# Editing a minibinder against a DUF4365 protein

The target is a DUF4365 domain-containing protein from Pseudomonadota: MSKTTKQMLGELGEKLVVKRCRCPKCKRERTLRLLPKNFKCADVVCDFCGYLAQVKTSSVSDITVPPKKLISAAWKPQEERMKAGIYFPLFLVLVNDRAKAVYYLSADLQSPEMFIKRKPLSSTARRAGWLGFYYDLEAVEEALVRLI

The starting binder has 63 residues and three helices: MTEEERLKKEMFEIVKKLIEIIERPEGDDSSQEVKDLFKELISLTKAKDPNEAILIAAKYFNQ

Here is the predicted structure of the unmutated complex.
Amino acid sequence: MSKTTKQMLGELGEKLVVKRCRCPKCKRERTLRLLPKNFKCADVVCDFCGYLAQVKTSSVSDITVPPKKLISAAWKPQEERMKAGIYFPLFLVLVNDRAKAVYYLSADLQSPEMFIKRKPLSSTARRAGWLGFYYDLEAVEEALVRLI
Amino acid sequence: MTEEERLKKEMFEIVKKLIEIIERPEGDDSSQEVKDLFKELISLTKAKDPNEAILIAAKYFNQ
Repeated sequence: MSKTTKQMLGELGEKLVVKRCRCPKCKRERTLRLLPKNFKCADVVCDFCGYLAQVKTSSVSDITVPPKKLISAAWKPQEERMKAGIYFPLFLVLVNDRAKAVYYLSADLQSPEMFIKRKPLSSTARRAGWLGFYYDLEAVEEALVRLI
Repeated sequence: MTEEERLKKEMFEIVKKLIEIIERPEGDDSSQEVKDLFKELISLTKAKDPNEAILIAAKYFNQ
């Protein structure tokens, strides 16, 4: 099965988190594990305490400056999670050809205002029912903590 | 142990088995083993599908 560039980048970020990060809840080292790809809302789990988290990876020119917006797809699943009161802690992986960084945002510091629905770019995207969104990272800039 | 603690523990055991399967060198997340474990998780959470099952599990795991 061939992988897209975006899939390869995401996998690199997920592996970096698993290899380098402690569980943010129980603080144990080397307990984070990858979940099966069938889990659409969480990417990693702590094998000691069960803590679930998402990993998002972005290619950036400067890994010390988190982007103001993080583009994402699949607004409907994100909206459903928020309506259920569910926010996942986030590992934000920033990479370029020279360096990598991992930032963290706990679930309790997230709110509906952080997630902005995007307008469809074309009538084709609207007709297909596909809607995207973005994380407003500027709004949570002071809540991001650099781990790596 | 409370009923919530038992449920959390059972869900977590299923998740750990899933991890073991995908960490094998020939790990296949479409295998019958994986499908059966998702069916267990769906049954345990009373969910309609795997996505809902994980959302329910998250309420217990991330408290």

The site spans strands, loops and part of a helix on the target. Binder helix 1 lies against target Arg33, Leu35, Pro36, Phe39, Val45 and the stretch from Asp47 to Gly50. Helix 2 reaches target Asn38 and Phe39, while helix 3 covers a largely hydrophobic patch that includes Cys41, Leu52, Ile86 and Phe88.

All structures and binding changes here are computed, and none has been checked by measurement. Each trial edits the binder, starting from the best design so far, and is compared with that design.

Trial 1. Lys8 to Phe and Ile19 to Glu both fall in helix 1. Lys8 has no stable target contact, while Ile19 rests on target Arg33 and Val45. Predicted affinity is far lower, with no reliable bound structure. A charge beside nonpolar Val45 may be costly, but either edit could be responsible.

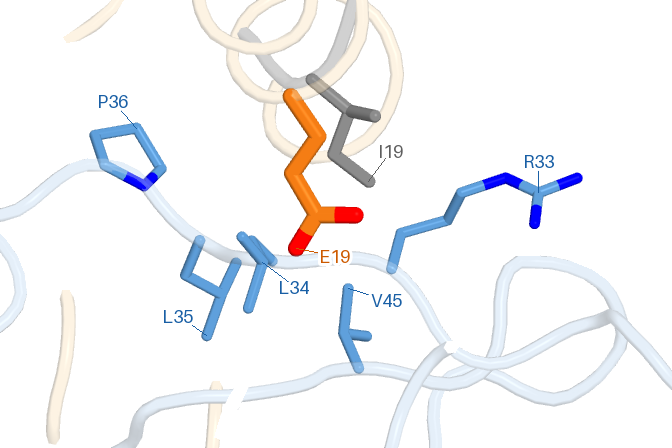
Ile19 to Glu, overlaid on the earlier pose near target Arg33 and Val45, with the old side chain gray, the new one orange and target residues blue. The close-ups each come from a single predicted structure, whose polar contacts are dashed; only those that persist from model to model count as bonds in the text.

Trial 2. Helix 3 takes Leu55 to Phe and Ala58 to Leu. Leu55 touches target Cys41, Arg81, Ile86 and Phe88, and Ala58 also meets Phe88. The pair gives much lower predicted affinity, and the binder's placement becomes uncertain. Two larger side chains may be more than this patch can hold.

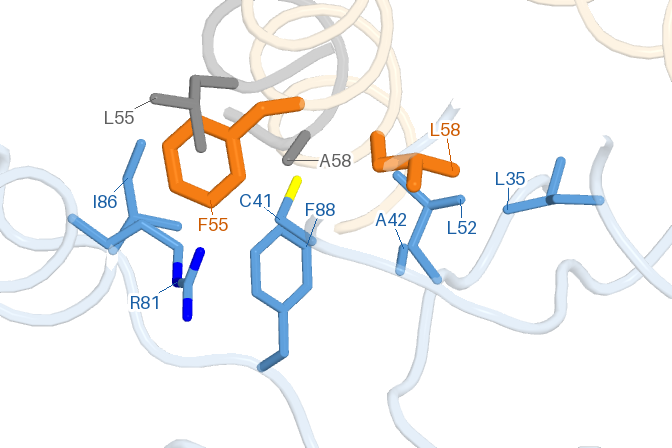
Leu55 to Phe and Ala58 to Leu, overlaid on the earlier pose beside target Cys41, Arg81, Ile86 and Phe88.

Trial 3. Ile22 to Tyr changes a helix 1 residue that sits against target Leu35 and Pro36. Predicted affinity is lower. The tyrosine keeps those neighbors and adds target Leu34, but binder Leu55 leaves target Cys41 and Phe88, and binder Phe61 loses its backbone hydrogen bond to target Lys25. The ring may nudge the whole binder out of place.

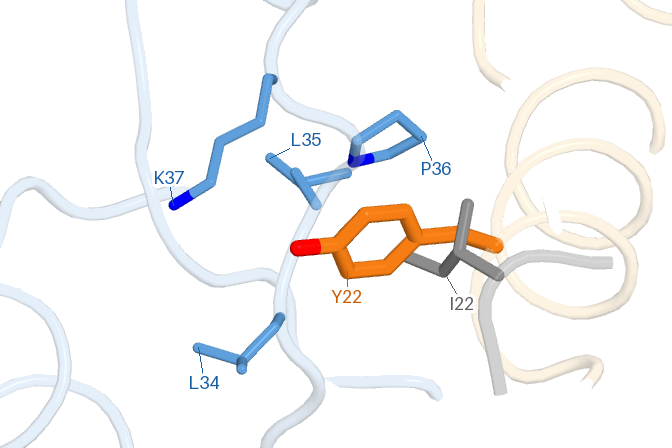
Ile22 to Tyr with target Leu34, Leu35 and Pro36.

Trial 4. Asn51 to Asp comes with Phe61 to His, both in helix 3. Asn51 only grazes target Lys40 and Cys41; Phe61 lies on target Gly50 and Leu52, with its backbone bonded to Lys25. Affinity is predicted to be far lower, and no dependable complex emerges. A more polar ring may suit Leu52 poorly, though the new charge could also matter.

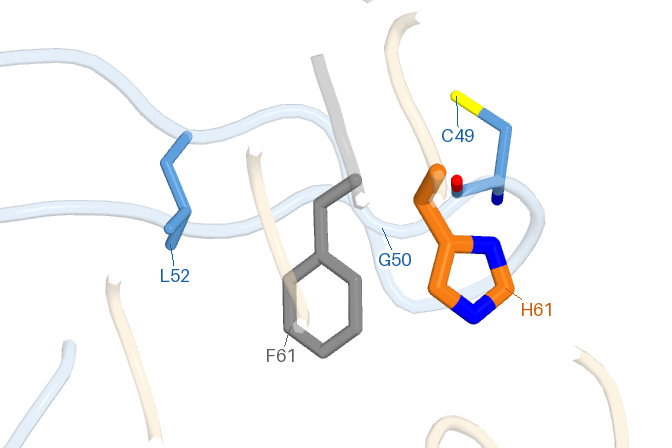
Phe61 to His near target Cys49, Gly50 and Leu52.

Trial 5. Phe12 to Arg replaces the helix 1 ring that covers target Asp47, Phe48, Cys49 and Gly50. The result is far lower predicted affinity, without a trustworthy pose. Despite the nearby acid, this stretch seems to prefer a flat hydrophobic partner to a positive charge.

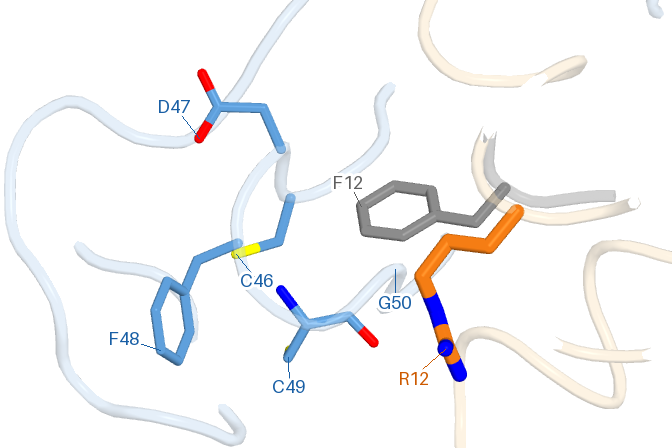
Phe12 to Arg, overlaid on the earlier pose along target Cys46 through Gly50.

Trial 6. Ile22 to Trp alters the contact with target Leu35 and Pro36. Predicted affinity is much lower. The tryptophan meets target Pro36 and Phe39, while binder Val15 loses target Val45 and binder Phe38 loses target Phe39. Its bulk probably displaces neighboring contacts.

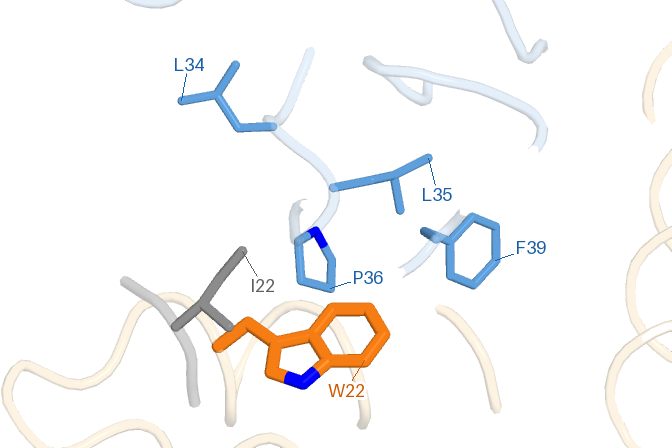
Ile22 to Trp beside target Leu35, Pro36 and Phe39.

Trial 7. Phe12 to Arg is paired with Ser30 to Asp. Phe12 covers target Asp47 through Gly50, and Ser30, in a loop, has no regular partner. Predicted affinity comes out far lower, and the binding arrangement is unresolved. Trial 5 suggests the arginine is enough to explain this.

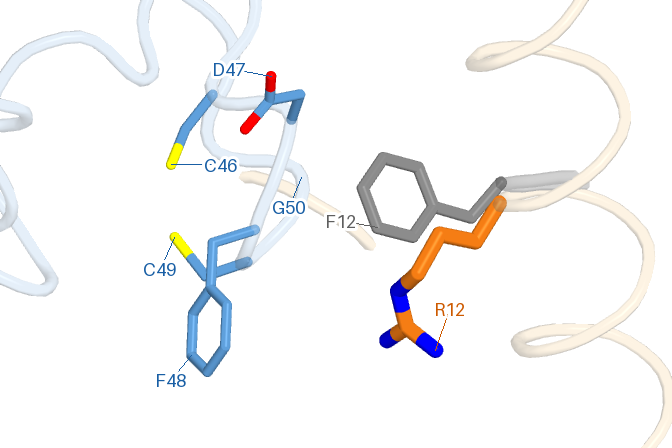
Phe12 to Arg in the paired variant, overlaid on the earlier pose by target Cys46 through Gly50.

Trial 8. Glu23 to Asn changes the helix 1 residue that forms a salt bridge with target Arg33. This variant has lower predicted affinity. Asparagine hydrogen-bonds to the backbone of target Leu34, apparently a poor exchange for the charge pair. The starting design remains the best design so far.

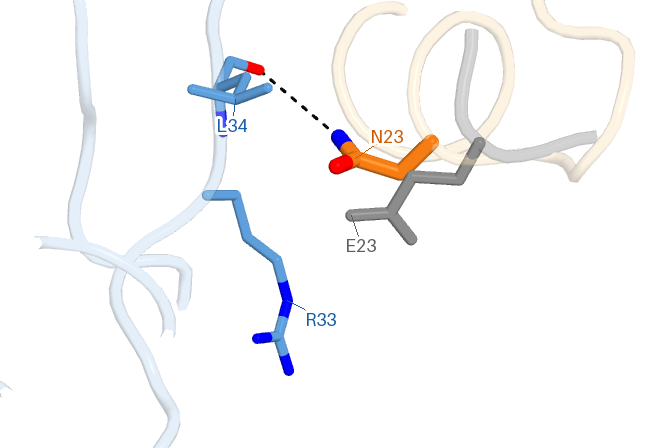
Glu23 to Asn with target Arg33 and Leu34.

Trial 9. Leu18 to Phe in helix 1 accompanies Phe61 to Leu in helix 3. Leu18 touches target Phe39, and Phe61 contacts target Gly50, Leu52 and Lys25. Predicted affinity is higher, and both edits are kept. Phe18 spans target Pro36 and Phe39, while Leu61 holds Gly50 and Leu52 without the Lys25 bond. The backbone of binder Asp29 gains a hydrogen bond to target Asn38, and binder Leu55 loses target Cys41. Broader packing by Phe18 is a plausible reason, but neither edit is tested alone.

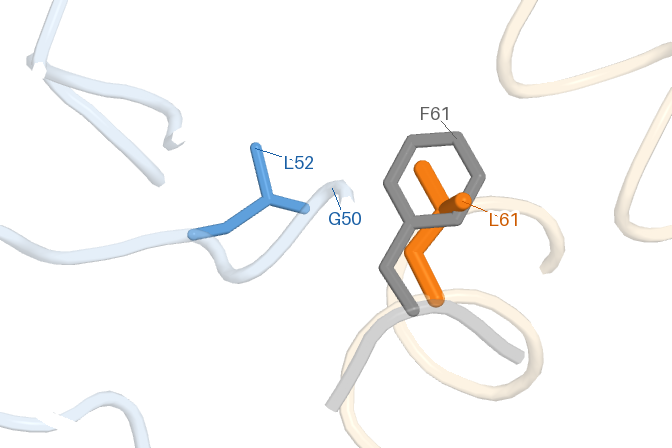
Phe61 to Leu beside target Gly50 and Leu52.

Trial 10. Asn62 to Tyr sits at the end of helix 3, where asparagine touches target Tyr51 and Leu52 and hydrogen-bonds to the Leu52 backbone. Predicted affinity is far lower, and the binder cannot be placed with confidence. A long aromatic side chain probably cannot reproduce the short amide's bond.

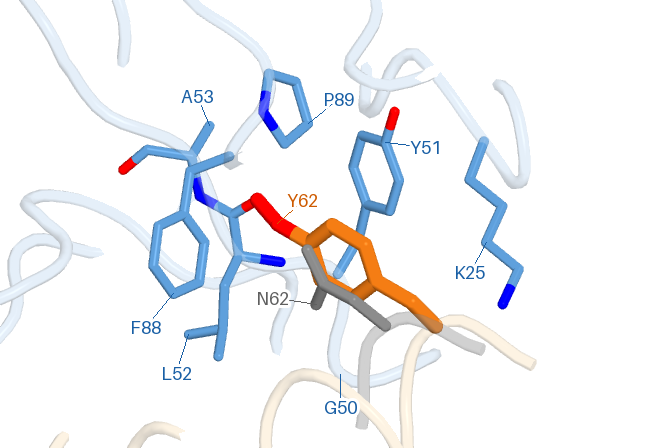
Asn62 to Tyr among target Tyr51, Leu52, Phe88 and Pro89.

Trial 11. The edits are Ile19 to Arg and Leu55 to Val. Ile19 contacts target Arg33 and Val45, and Leu55 contacts target Arg81 and Ile86. Together they give far lower predicted affinity. Arg19 forms a salt bridge with target Asp47, but loses Val45 and puts its charge beside the positive Arg33. Val55 keeps its partners, while binder Leu61 trades target Leu52 for a backbone bond to target Lys25. Repulsion and lost packing are likely costs, though the two edits cannot be separated.

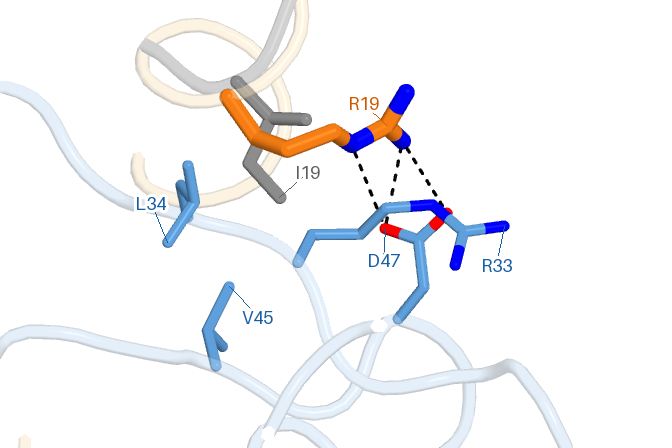
Ile19 to Arg near target Arg33, Val45 and Asp47.

Trial 12. Phe38 to Tyr adds a hydroxyl to the helix 2 ring lying against target Asn38 and Phe39. Predicted affinity is about the same, and the edit is not kept. Tyrosine retains Phe39 and hydrogen-bonds to the Asn38 backbone, perhaps merely replacing a bond to water.

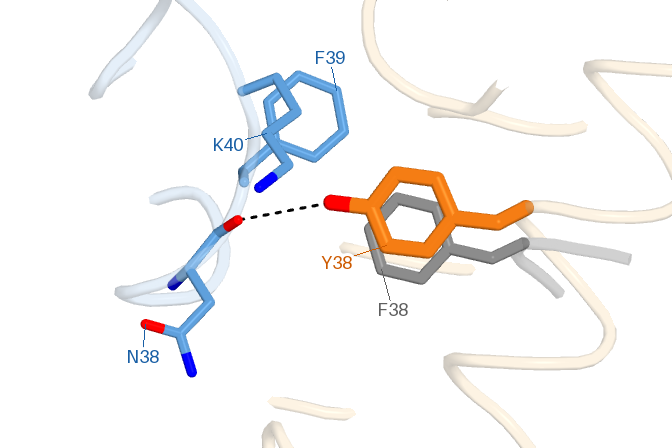
Phe38 to Tyr with target Asn38, Phe39 and Lys40.

Trial 13. Helix 1 takes Val15 to Leu and Glu23 to Asp. Val15 touches target Phe39 and Val45, while Glu23 now only brushes target Arg33. Predicted affinity is lower. Leu15 swaps Val45 for target Leu52, and Asp23 has no lasting contact. Binder Leu61 exchanges Leu52 for a backbone bond to target Lys25, and binder Phe38 loses target Asn38. Crowding by leucine or the shorter acid's limited reach could each contribute.

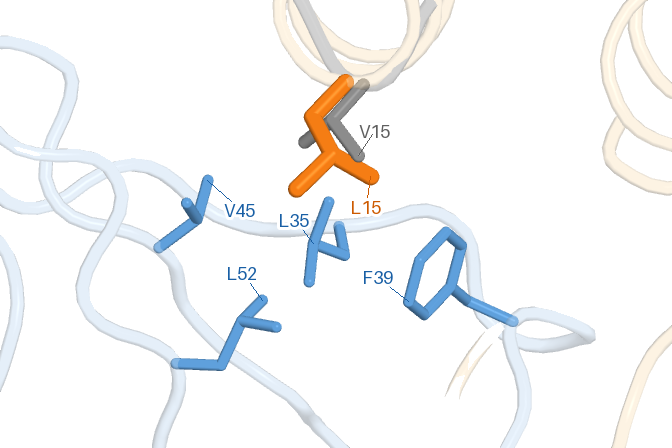
Val15 to Leu among target Leu35, Phe39, Val45 and Leu52.

Trial 14. Leu61 to Arg changes the side chain resting on target Gly50 and Leu52. Affinity is predicted to be much lower, with no convincing bound pose. This nonpolar spot probably accommodates a charge poorly.

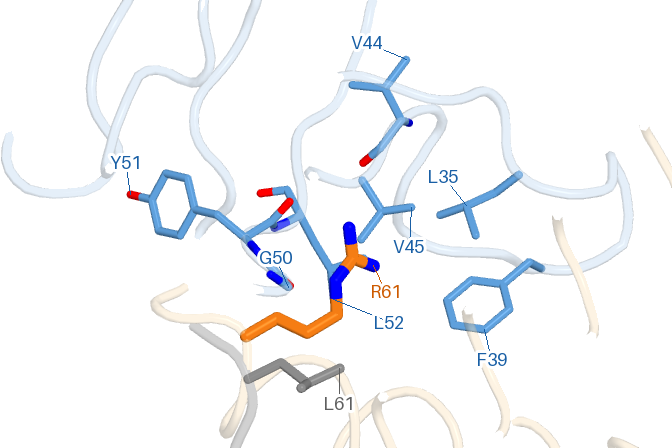
Leu61 to Arg, overlaid on the earlier pose near target Val45, Gly50 and Leu52.

Trial 15. Asp29 to Gln lies in the loop after helix 1. Asp29 touches target Pro36 and Lys37, hydrogen-bonds to the Lys37 backbone, and bonds to target Asn38 through its own backbone. Predicted affinity is lower. Glutamine keeps Pro36 and the Lys37 bond, but loses the Lys37 packing and the Asn38 bond. The shorter, negative side chain may fit better beside the lysine.

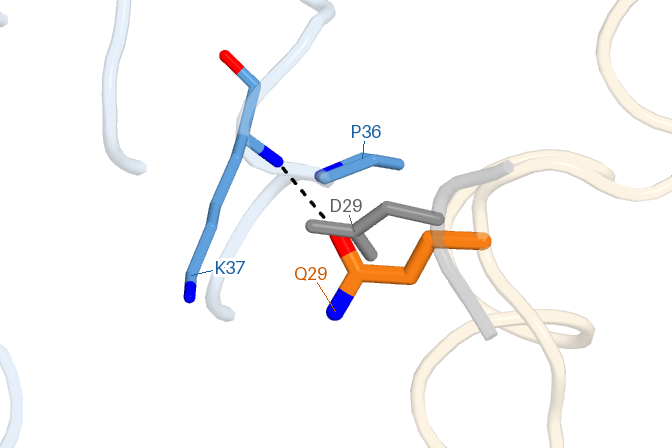
Asp29 to Gln beside target Pro36 and Lys37.

Trial 16. Met11 to Ala shortens a helix 1 residue with no persistent target contact. Predicted affinity is higher, so the edit carries forward. Alanine has no steady partner either, and the contacts do not explain the gain.

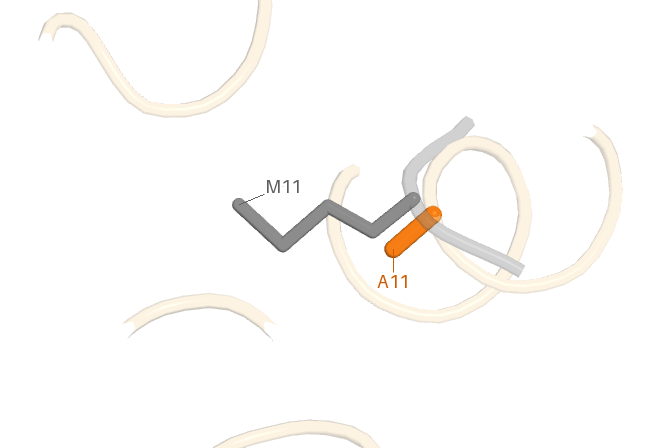
Met11 to Ala, with no target residue close enough to draw.

Trial 17. Gln63 to Arg changes the binder's terminal residue, whose backbone hydrogen-bonds to target Lys25. Predicted affinity is essentially unchanged, and Gln63 stays. Arginine makes the same bond, although binder Leu55 loses target Phe88. A backbone contact presumably depends little on the side chain.

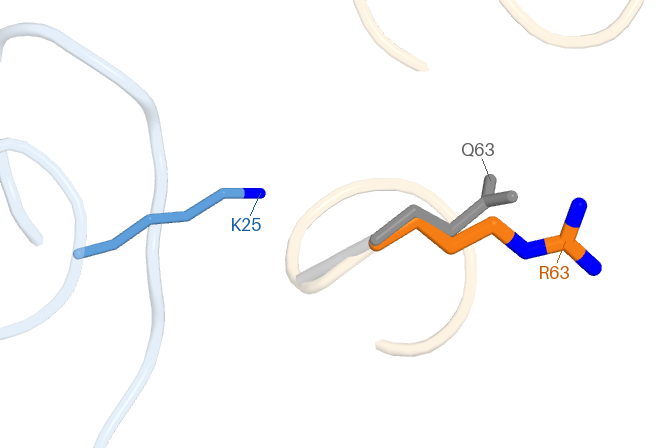
Gln63 to Arg with target Lys25.

Trial 18. Ile22 to Ala trims a side chain now touching target Leu34, Leu35 and Pro36. The variant has higher predicted affinity and becomes the best design so far. Alanine retains Leu35 and Pro36. Binder Ile21 gains target Pro36, binder Val34 reaches target Asn38, and binder Glu26 forms a salt bridge with target Lys3, while binder Asp29 lets go of target Pro36 and Lys37. A small residue may let the helix settle closer, consistent with the losses for tyrosine and tryptophan.

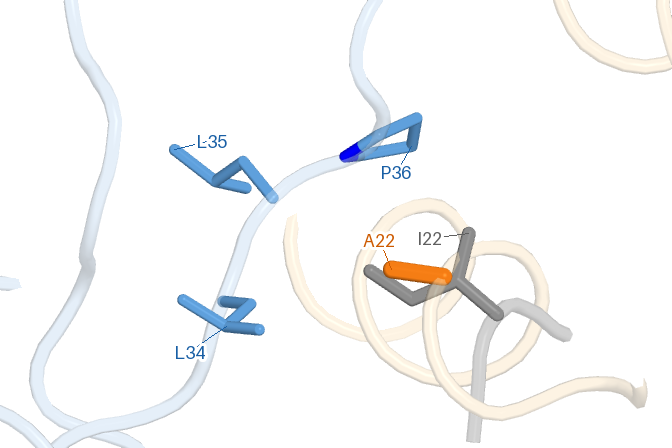
Ile22 to Ala beside target Leu34, Leu35 and Pro36.

Trial 19. Phe12 to Arg is made on the updated design, where the ring still covers target Asp47 through Gly50. Predicted affinity is far lower. Arginine touches target Cys49 and Gly50 and hydrogen-bonds to the Phe48 backbone, but forms no salt bridge with Asp47. Binder Leu61 gains target Leu52, and binder Ile21 loses target Pro36. The new bond apparently cannot repay the lost aromatic packing.

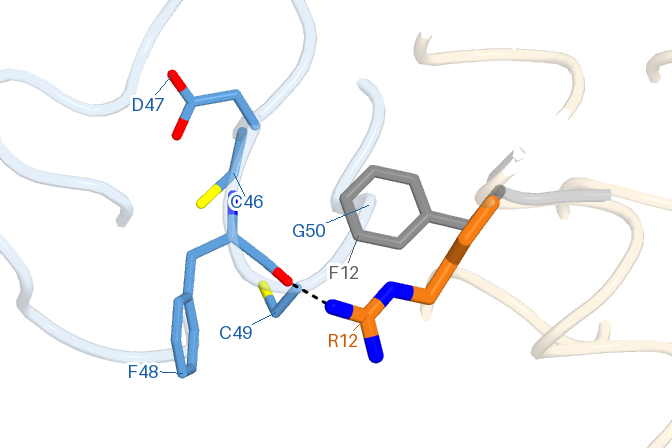
Phe12 to Arg along target Cys46 through Gly50.

The best design overall carries Met11 to Ala, Leu18 to Phe, Ile22 to Ala and Phe61 to Leu, and its predicted affinity is far higher than the starting design's. Its interface is modelled with confidence, and its sequence is: MTEEERLKKEAFEIVKKFIEIAERPEGDDSSQEVKDLFKELISLTKAKDPNEAILIAAKYLNQ

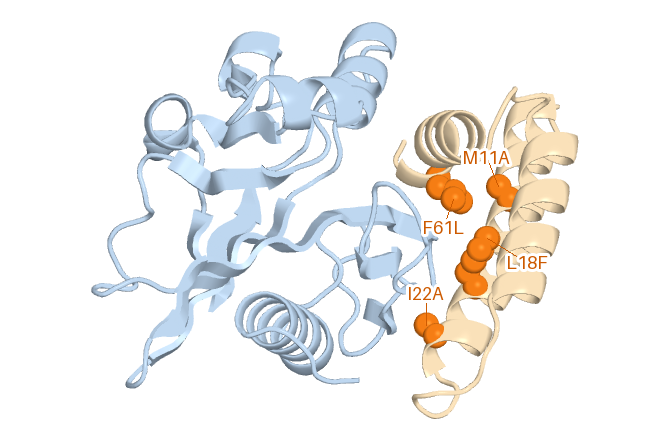
The final complex, with the target pale blue, the binder pale orange and side chains that differ from the start as orange spheres.

The predictions favor a hydrophobic face built mainly from binder helices 1 and 3. On helix 1, that means Phe12 over target Asp47 through Gly50, aliphatic Val15 and Ile19 on target Val45, and a small residue at position 22 against target Leu35 and Pro36. Phe18, on target Pro36 and Phe39, and Leu61, by target Gly50, are favored as a pair. On helix 3, Leu55 and the small Ala58 meet target Phe88, while position 38 on helix 2 accepts Phe or Tyr against target Phe39.

Around that face, the predictions favor keeping binder Glu23 for target Arg33 and binder Asn62 for the target Leu52 backbone. They argue against arginine at binder positions 12 and 61 and large rings at 22 and 62. Paired edits also caution, less conclusively, against either charge at position 19 and added bulk at 15, 55 and 58.